# Designing a minibinder against a sterol-binding domain

A methionine, flanked by two phenylalanines, marks this site on a sterol-binding domain protein from Thermotogae. The design set against it was a 74-residue helical minibinder. All structures and binding effects described here were inferred by computation, not observed in experiments.

Target sequence: MTVREAVCKIKSLRAERLSEISGTYMFFIAGGEPSKFAVEILDGRLEVYEEDKPSDCSISTDLETFEGIVGGAVNPFAAFMSGKLKISGDLTFAMKLNKLLGGE

Starting binder: SELEERIIRAAEEYIDRFMELEDKGELSQEKAPEMYEEKVEPLPLEEQKIFLKAGQKAFLRNVKKKKAAKKAAQ

Folding the sequences together gives this model.
């Protein structure tokens, strides 16, 4: 699954799931196309931007790890613990990442 | 089960150390994979699943506790 396909999948998240993952996420994906995007989830609305945005948390990873996560082959928490994925800012967003990108 | 309980405790200890190193600024890009390769990768896959699930819960508890303590200190 490409980064652009994953962005499209995020845009189609069901409205009832949005309150659990409310906030702004900034993604940096080394080798990705796009190589950065922000997801803003506020007041039941979801917007995606392909530019830098002020965020509650920033997520940095490489393309291989990102594709593994969104494809279901890589556990996002395992990637975080092993240093393949870095989270900065509000670390409570680590749990929201699982729901945003796919569970487990 | 007794094995499952041991894995959960090991995961909790792992998270405590992970968070301690993060707080000290000592969780470098080399240290995090080293810890994971030492403590998690050697486990059979079913035990890794238990470890990661327990670790995720422990991580969330630690982060929430720190956030609450920070608010109380303000």
């Amino acid at each position: 699954m490409t980064v652009r396909e994953a962005v499209c999948k995020i845009k189609s998240l069901r409205a009832e799931r949005l309150s659990e993952i409310s906030g702004t996420y900034m993604f940096f994906i080394a080798g990705g196309e796009p190589s950065k995007f922000a997801v803003e989830i506020l007041d039941g609305r979801l917007e995606v931007y392909e530019e830098d945005k002020p965020s509650d948390c920033s997520i940095s990873t490489d393309l291989e790890t990102f594709e593994g996560i969104v494809g279901g082959a890589v556990n996002p928490f395992a990637a975080f613990m092993s240093g393949k994925l870095k989270i900065s800012g509000d670390l409570t967003f680590a749990m929201k990442l699982n729901k945003l990108l796919g569970g487990e | 089960s007794e094995l499952e309980e041991r894995i959960i405790r090991a995961a909790e200890e792992y998270i405590d150390r992970f968070m301690e190193l993060e707080d000290k600024g000592e969780l470098s890009q080399e240290k995090a994979p080293e810890m994971y390769e030492e403590k998690v990768e050697p486990l059979p896959l079913e035990e890794q699943k238990i470890f990661l699930k327990a670790g995720q819960k422990a991580f969330l508890r630690n982060v929430k506790k720190k956030k609450a303590a920070k608010k109380a200190a303000q």

That methionine, target M81, lay against binder Y14 and F18 from helix 1 and Y36 from helix 2. The binder's helix 3 covered target F77, F80, L91, A94 and M95, and its K67 formed a salt bridge with target D90. Throughout, residues numbered 75 or higher are the target's, and the others named are the binder's. Each step was made on the current lead, the best design so far, initially the starting sequence.

## Helix 2 and the target's A78 to G83 stretch

The first step combined A32E and Y36Q in helix 2, and its predicted binding outlook was strongly negative. Y36 had rested against target A78, M81 and S82, while A32 grazed M81, S82 and G83. The variant could not be placed reliably on the target. Losing the ring or introducing a charge could each have been responsible.

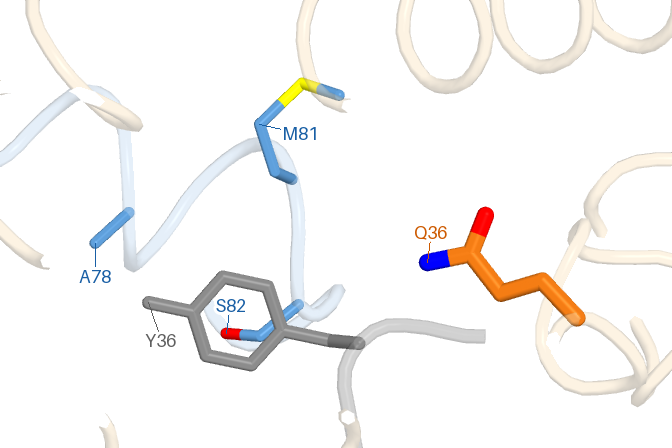
Y36Q overlaid on the earlier design's pose near target A78, M81 and S82, with the old side chain gray, the new one orange and target residues blue. Each close-up shows one of several predicted models, with close polar atoms joined by dashes; some don't hold up in repeat predictions, and the text doesn't count them.

## Around the target's methionines, M95 and M81

The L60M variant, changed in helix 3, was predicted to associate about as readily as the current lead. Leucine had leaned on target M95, and methionine reached T92 as well. The extra reach brought no evident benefit, so leucine stayed.

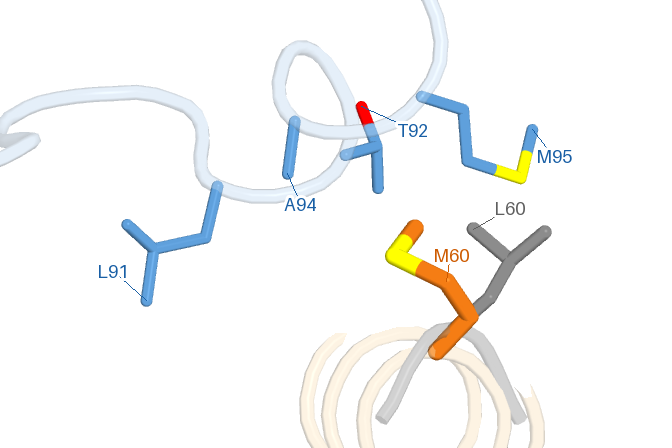
L60M beside target L91, T92, A94 and M95.

With F18I in helix 1, the binder was expected to bind worse. Phenylalanine had covered target F80 and M81, whereas isoleucine held no lasting contact. Hydrophobicity alone was apparently not enough, and the shorter, branched side chain probably could not span the gap.

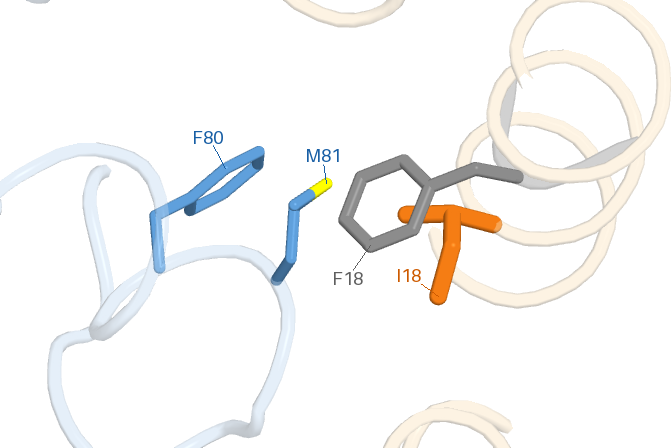
F18I beside target F80 and M81.

For F18N together with L52Y in helix 3, the computed outlook was negative. N18 lost target F80 and only brushed M81. Y52 kept leucine's contact with A78 and added N75 and M81, while binder F51 also met M81 and Y14 hydrogen-bonded to its backbone. These additions may have failed to offset the missing ring at 18, though the tyrosine's own effect was not isolated.

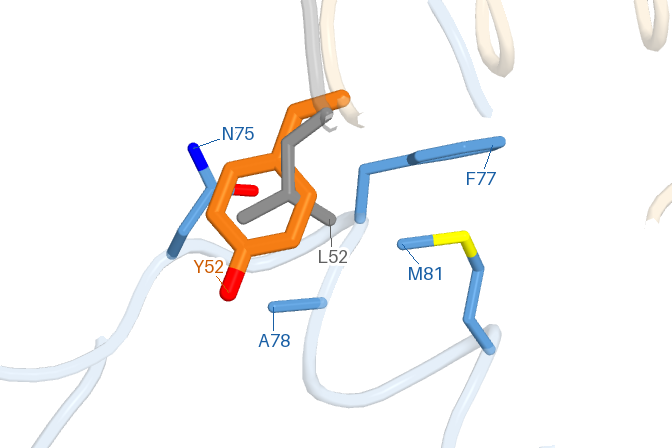
L52Y among target N75, F77, A78 and M81.

The L60V variant was modelled as associating about as readily as the current lead, and was not kept. Valine still reached target M95, and binder K64 took up contact with that methionine as Q56 let go. Position 60 seemed tolerant of different aliphatic shapes.

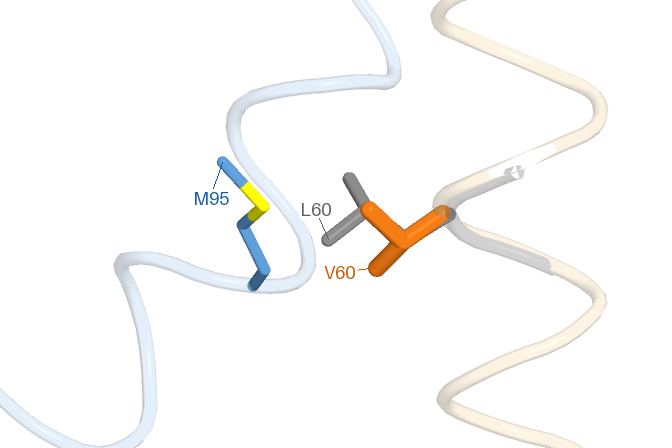
L60V beside target M95.

## The surface around target S82

With Y36I alone, the binder was predicted to bind far worse. Isoleucine retained target M81 and S82 but lost A78. Binder P33 settled against S82 and Y14 hydrogen-bonded to the M81 backbone, without rescuing the design. The long, flat tyrosine presumably covered this stretch in a way a compact side chain could not.

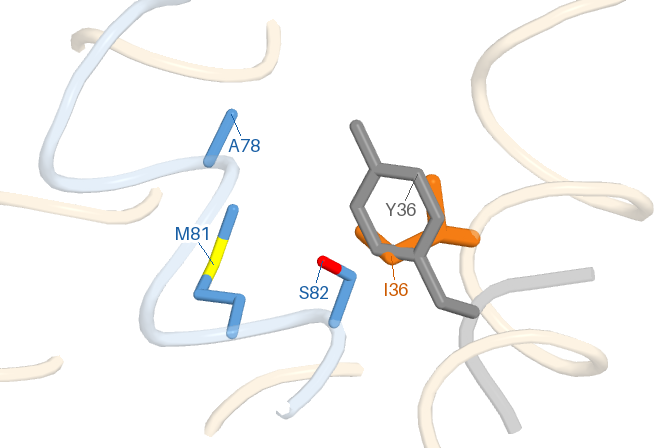
Y36I beside target A78, M81 and S82.

Pairing Y14W in helix 1 with Y36I gave a strongly negative predicted outlook. Both tyrosines had lain against target M81, and no dependable binding arrangement emerged without them. Since Y36I was already very costly alone, this step said little about tryptophan at 14, except that it did not compensate.

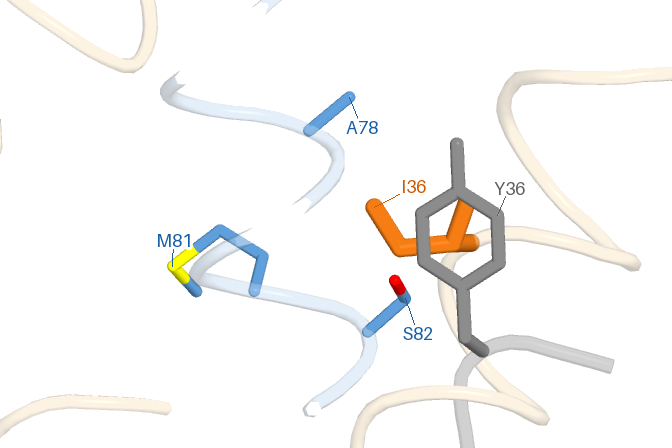
Y36I, from the paired change, with target A78, M81 and S82.

The A32P variant was predicted to associate less readily than the current lead. Where alanine had only skimmed target M81, S82 and G83, proline pressed against S82. Binder Y14 gained its hydrogen bond to the M81 backbone and L52 reached N75, but L60 lost M95. The contacts did not clearly explain the result; proline's constrained backbone may have disturbed helix 2.

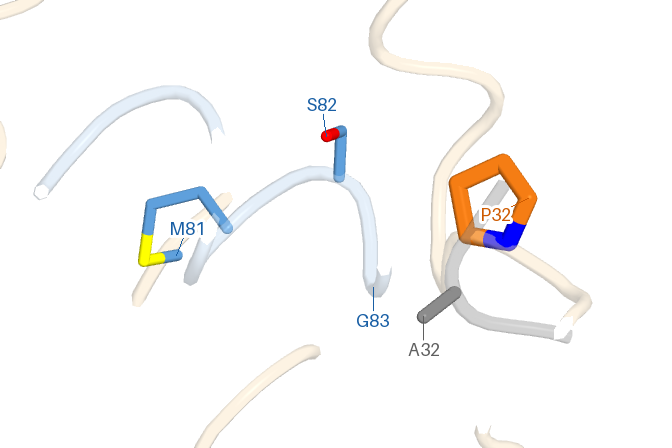
A32P beside target M81, S82 and G83.

With F18Y and Y36H together, the binder was expected to bind worse. Y18 held target F80 but lost M81, H36 kept none of tyrosine's contacts steadily, and the salt bridge from binder K67 to D90 disappeared. Both replacements were aromatic but more polar, suggesting that not every ring suited this patch, although neither could be blamed individually.

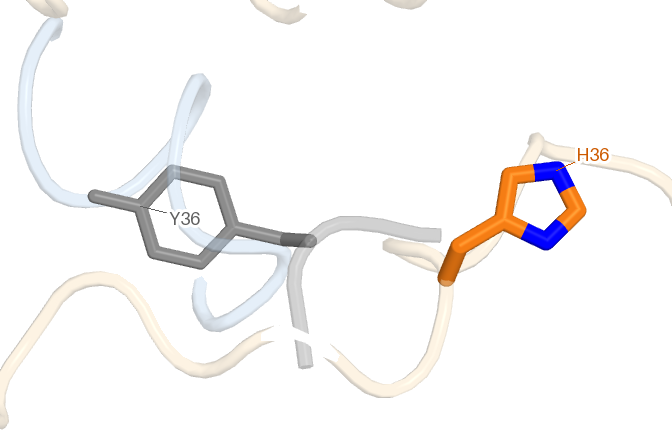
Y36H with the old binder overlaid on the new pose, and no target residue near enough to draw.

## The charged rim

P33R in helix 2 with K67R in helix 3 had a roughly neutral computed outlook and was not adopted. P33 had just grazed target S82, whereas R33 sat near the similarly charged K84. R67 gave up the D90 salt bridge for a glancing contact with T92. Elsewhere, binder Q29 hydrogen-bonded to the G83 backbone and I15 left F77. The salt bridge therefore looked dispensable, though gains and losses might have cancelled.

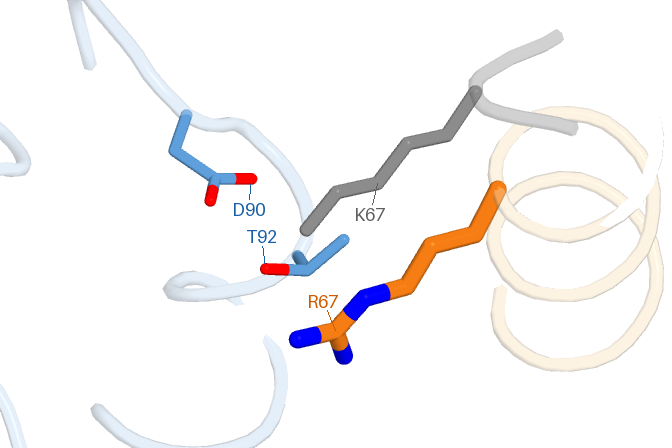
K67R with target D90 and T92.

## The hydrophobic centre, from M81 to F77

The Y14N variant was predicted to associate less readily than the current lead. Tyrosine had flanked target M81, but the small, polar asparagine found no stable partner. Binder Q29 picked up F80 and a hydrogen bond to the I87 backbone, and A32 closed on M81, while Q56 lost M95 and F59 lost L91. The ring may thus have helped seat the whole binder as well as covering the methionine.

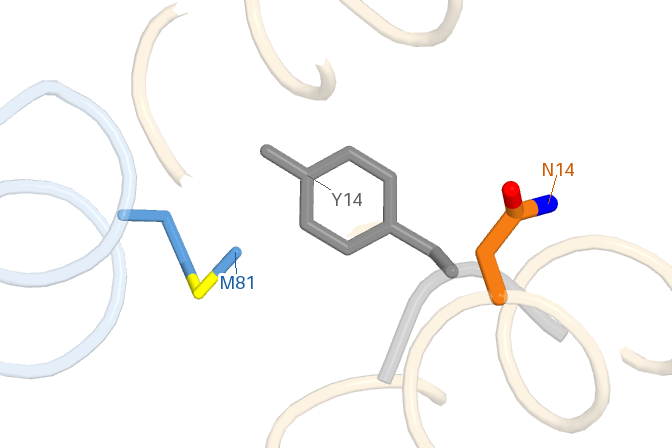
Y14N with target M81.

With I15H in helix 1 and F59H in helix 3, the binder was expected to bind far worse. I15 had touched target F77, and F59 had nestled among F77, F80, L91 and A94. No trustworthy complex was obtained for the variant. Burying polar imidazoles on such a greasy surface was probably costly, but their separate effects were unknown.

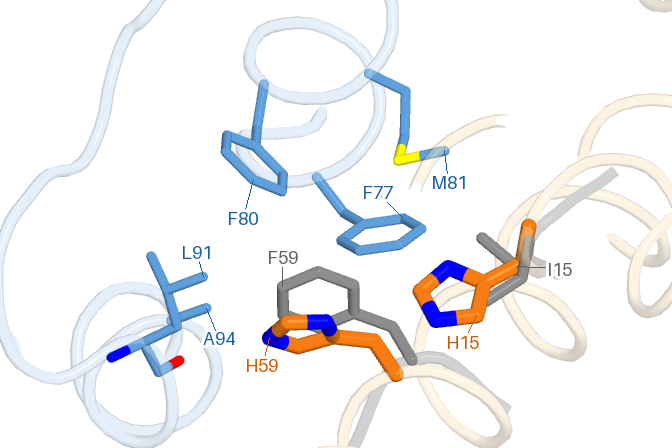
F59H and I15H overlaid on the earlier design's pose, with target F77, F80, M81, L91 and A94.

For Q56L in helix 3, the predicted outlook was positive, and this variant became the current lead. Glutamine had lain against target F77 and M95. Leucine kept both and extended to A94 and N98, while binder L52 gained N75. Exchanging a polar amide for a hydrocarbon of similar size likely matched this mostly nonpolar patch better, with less penalty for shedding water.

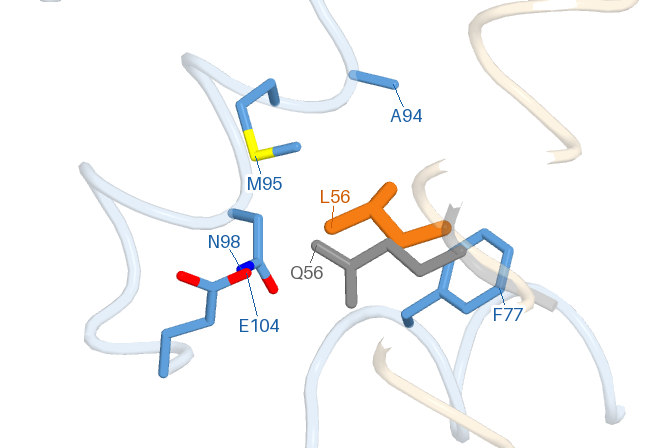
Q56L with target F77, A94, M95, N98 and E104.

With L56 carried forward, the variant adding A32N and F59Y was predicted to associate far less readily than the current lead. Its position on the target was too uncertain to read contacts from. Tyrosine may have forced a hydroxyl into phenylalanine's nonpolar seat among target F77, F80, L91 and A94, or asparagine may have crowded the M81 to G83 stretch that alanine only skimmed.

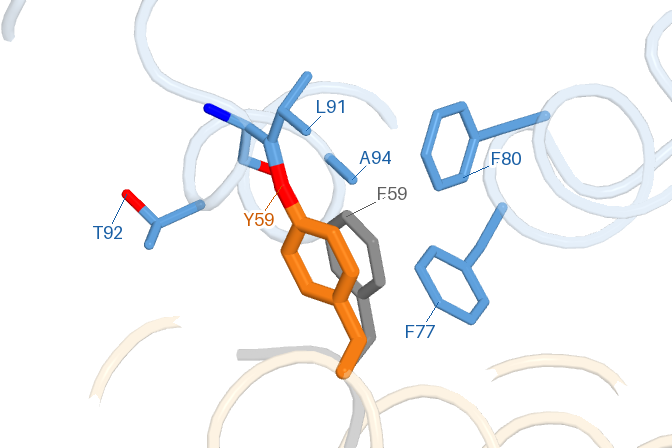
F59Y among target F77, F80, L91, T92 and A94.

## The flanks at target F80 and T92

With F18D and L60Y, the binder was expected to bind worse. In the current lead, L60 touched target T92 as well as M95. Y60 preserved both, and binder K64 also reached T92. D18, however, lost hold of F80 and M81. The short, charged aspartate was the likelier culprit, given the earlier results at 18, but it was not tested alone.

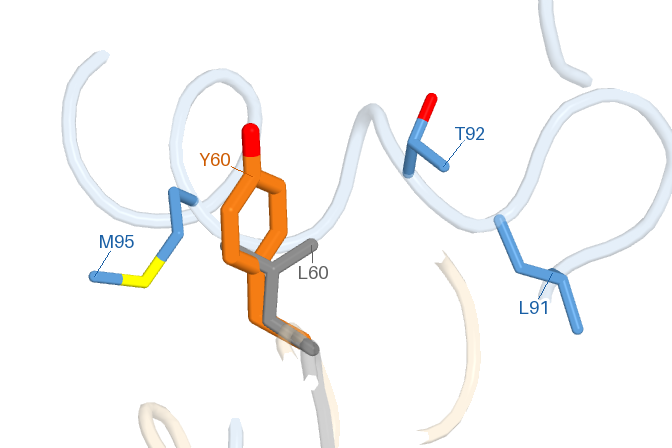
L60Y beside target L91, T92 and M95.

F18W with L60V had a positive predicted outlook, and both changes were kept. W18 maintained the packing against target F80 and M81 and added a hydrogen bond to the M81 backbone, which an indole NH can donate and phenylalanine cannot. V60 retained M95 but gave up T92. The earlier neutral result for L60V pointed toward tryptophan as the source of the gain, although that comparison predated Q56L and F18W was never tried alone.

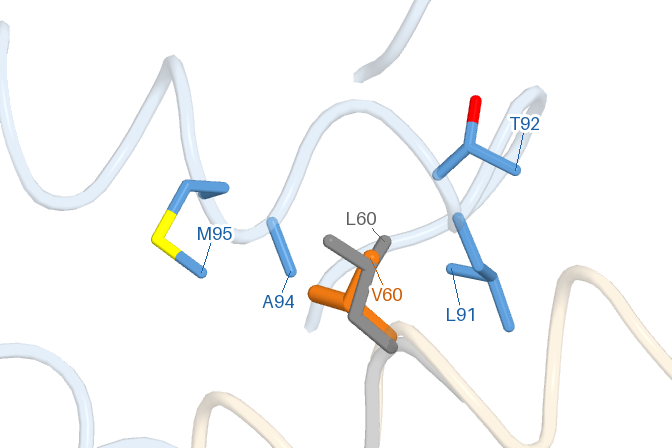
L60V with target L91, T92, A94 and M95.

## The interface as a whole

The best design carried F18W, Q56L and L60V. It was predicted to bind far better than the starting binder, with a confidently modelled interface.

Final binder: SELEERIIRAAEEYIDRWMELEDKGELSQEKAPEMYEEKVEPLPLEEQKIFLKAGLKAFVRNVKKKKAAKKAAQ

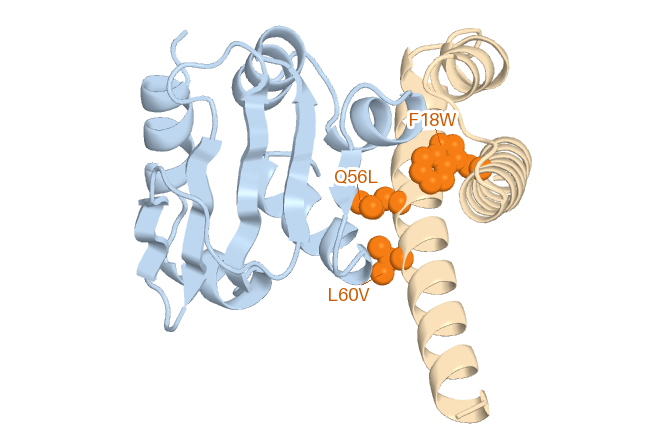
The whole final complex, with the target pale blue, the binder pale orange and side chains that differ from the start as orange spheres.

Overall, the predictions favored a binder that surrounded target M81 with large aromatic side chains: tyrosine at 14 and 36, and at 18 a ring reaching both F80 and M81, with tryptophan also offering a backbone hydrogen bond. Around target F77, they favored nonpolar packing, most clearly from leucine at 56, alongside I15 and F59, which were only altered in paired changes. Binder position 60 accepted leucine, methionine or valine against M95, and alanine remained the best of the residues tried at 32.

The changes to avoid, on these predictions, were smaller or more polar side chains at 14, 18 and 36, proline at 32, and probably polar groups at 15 and 59. Extra rim contacts did not make up for lost central packing, and the salt bridge to target D90 was absent from the final design. What the models favored most was close hydrophobic cover over target F77, F80 and M81.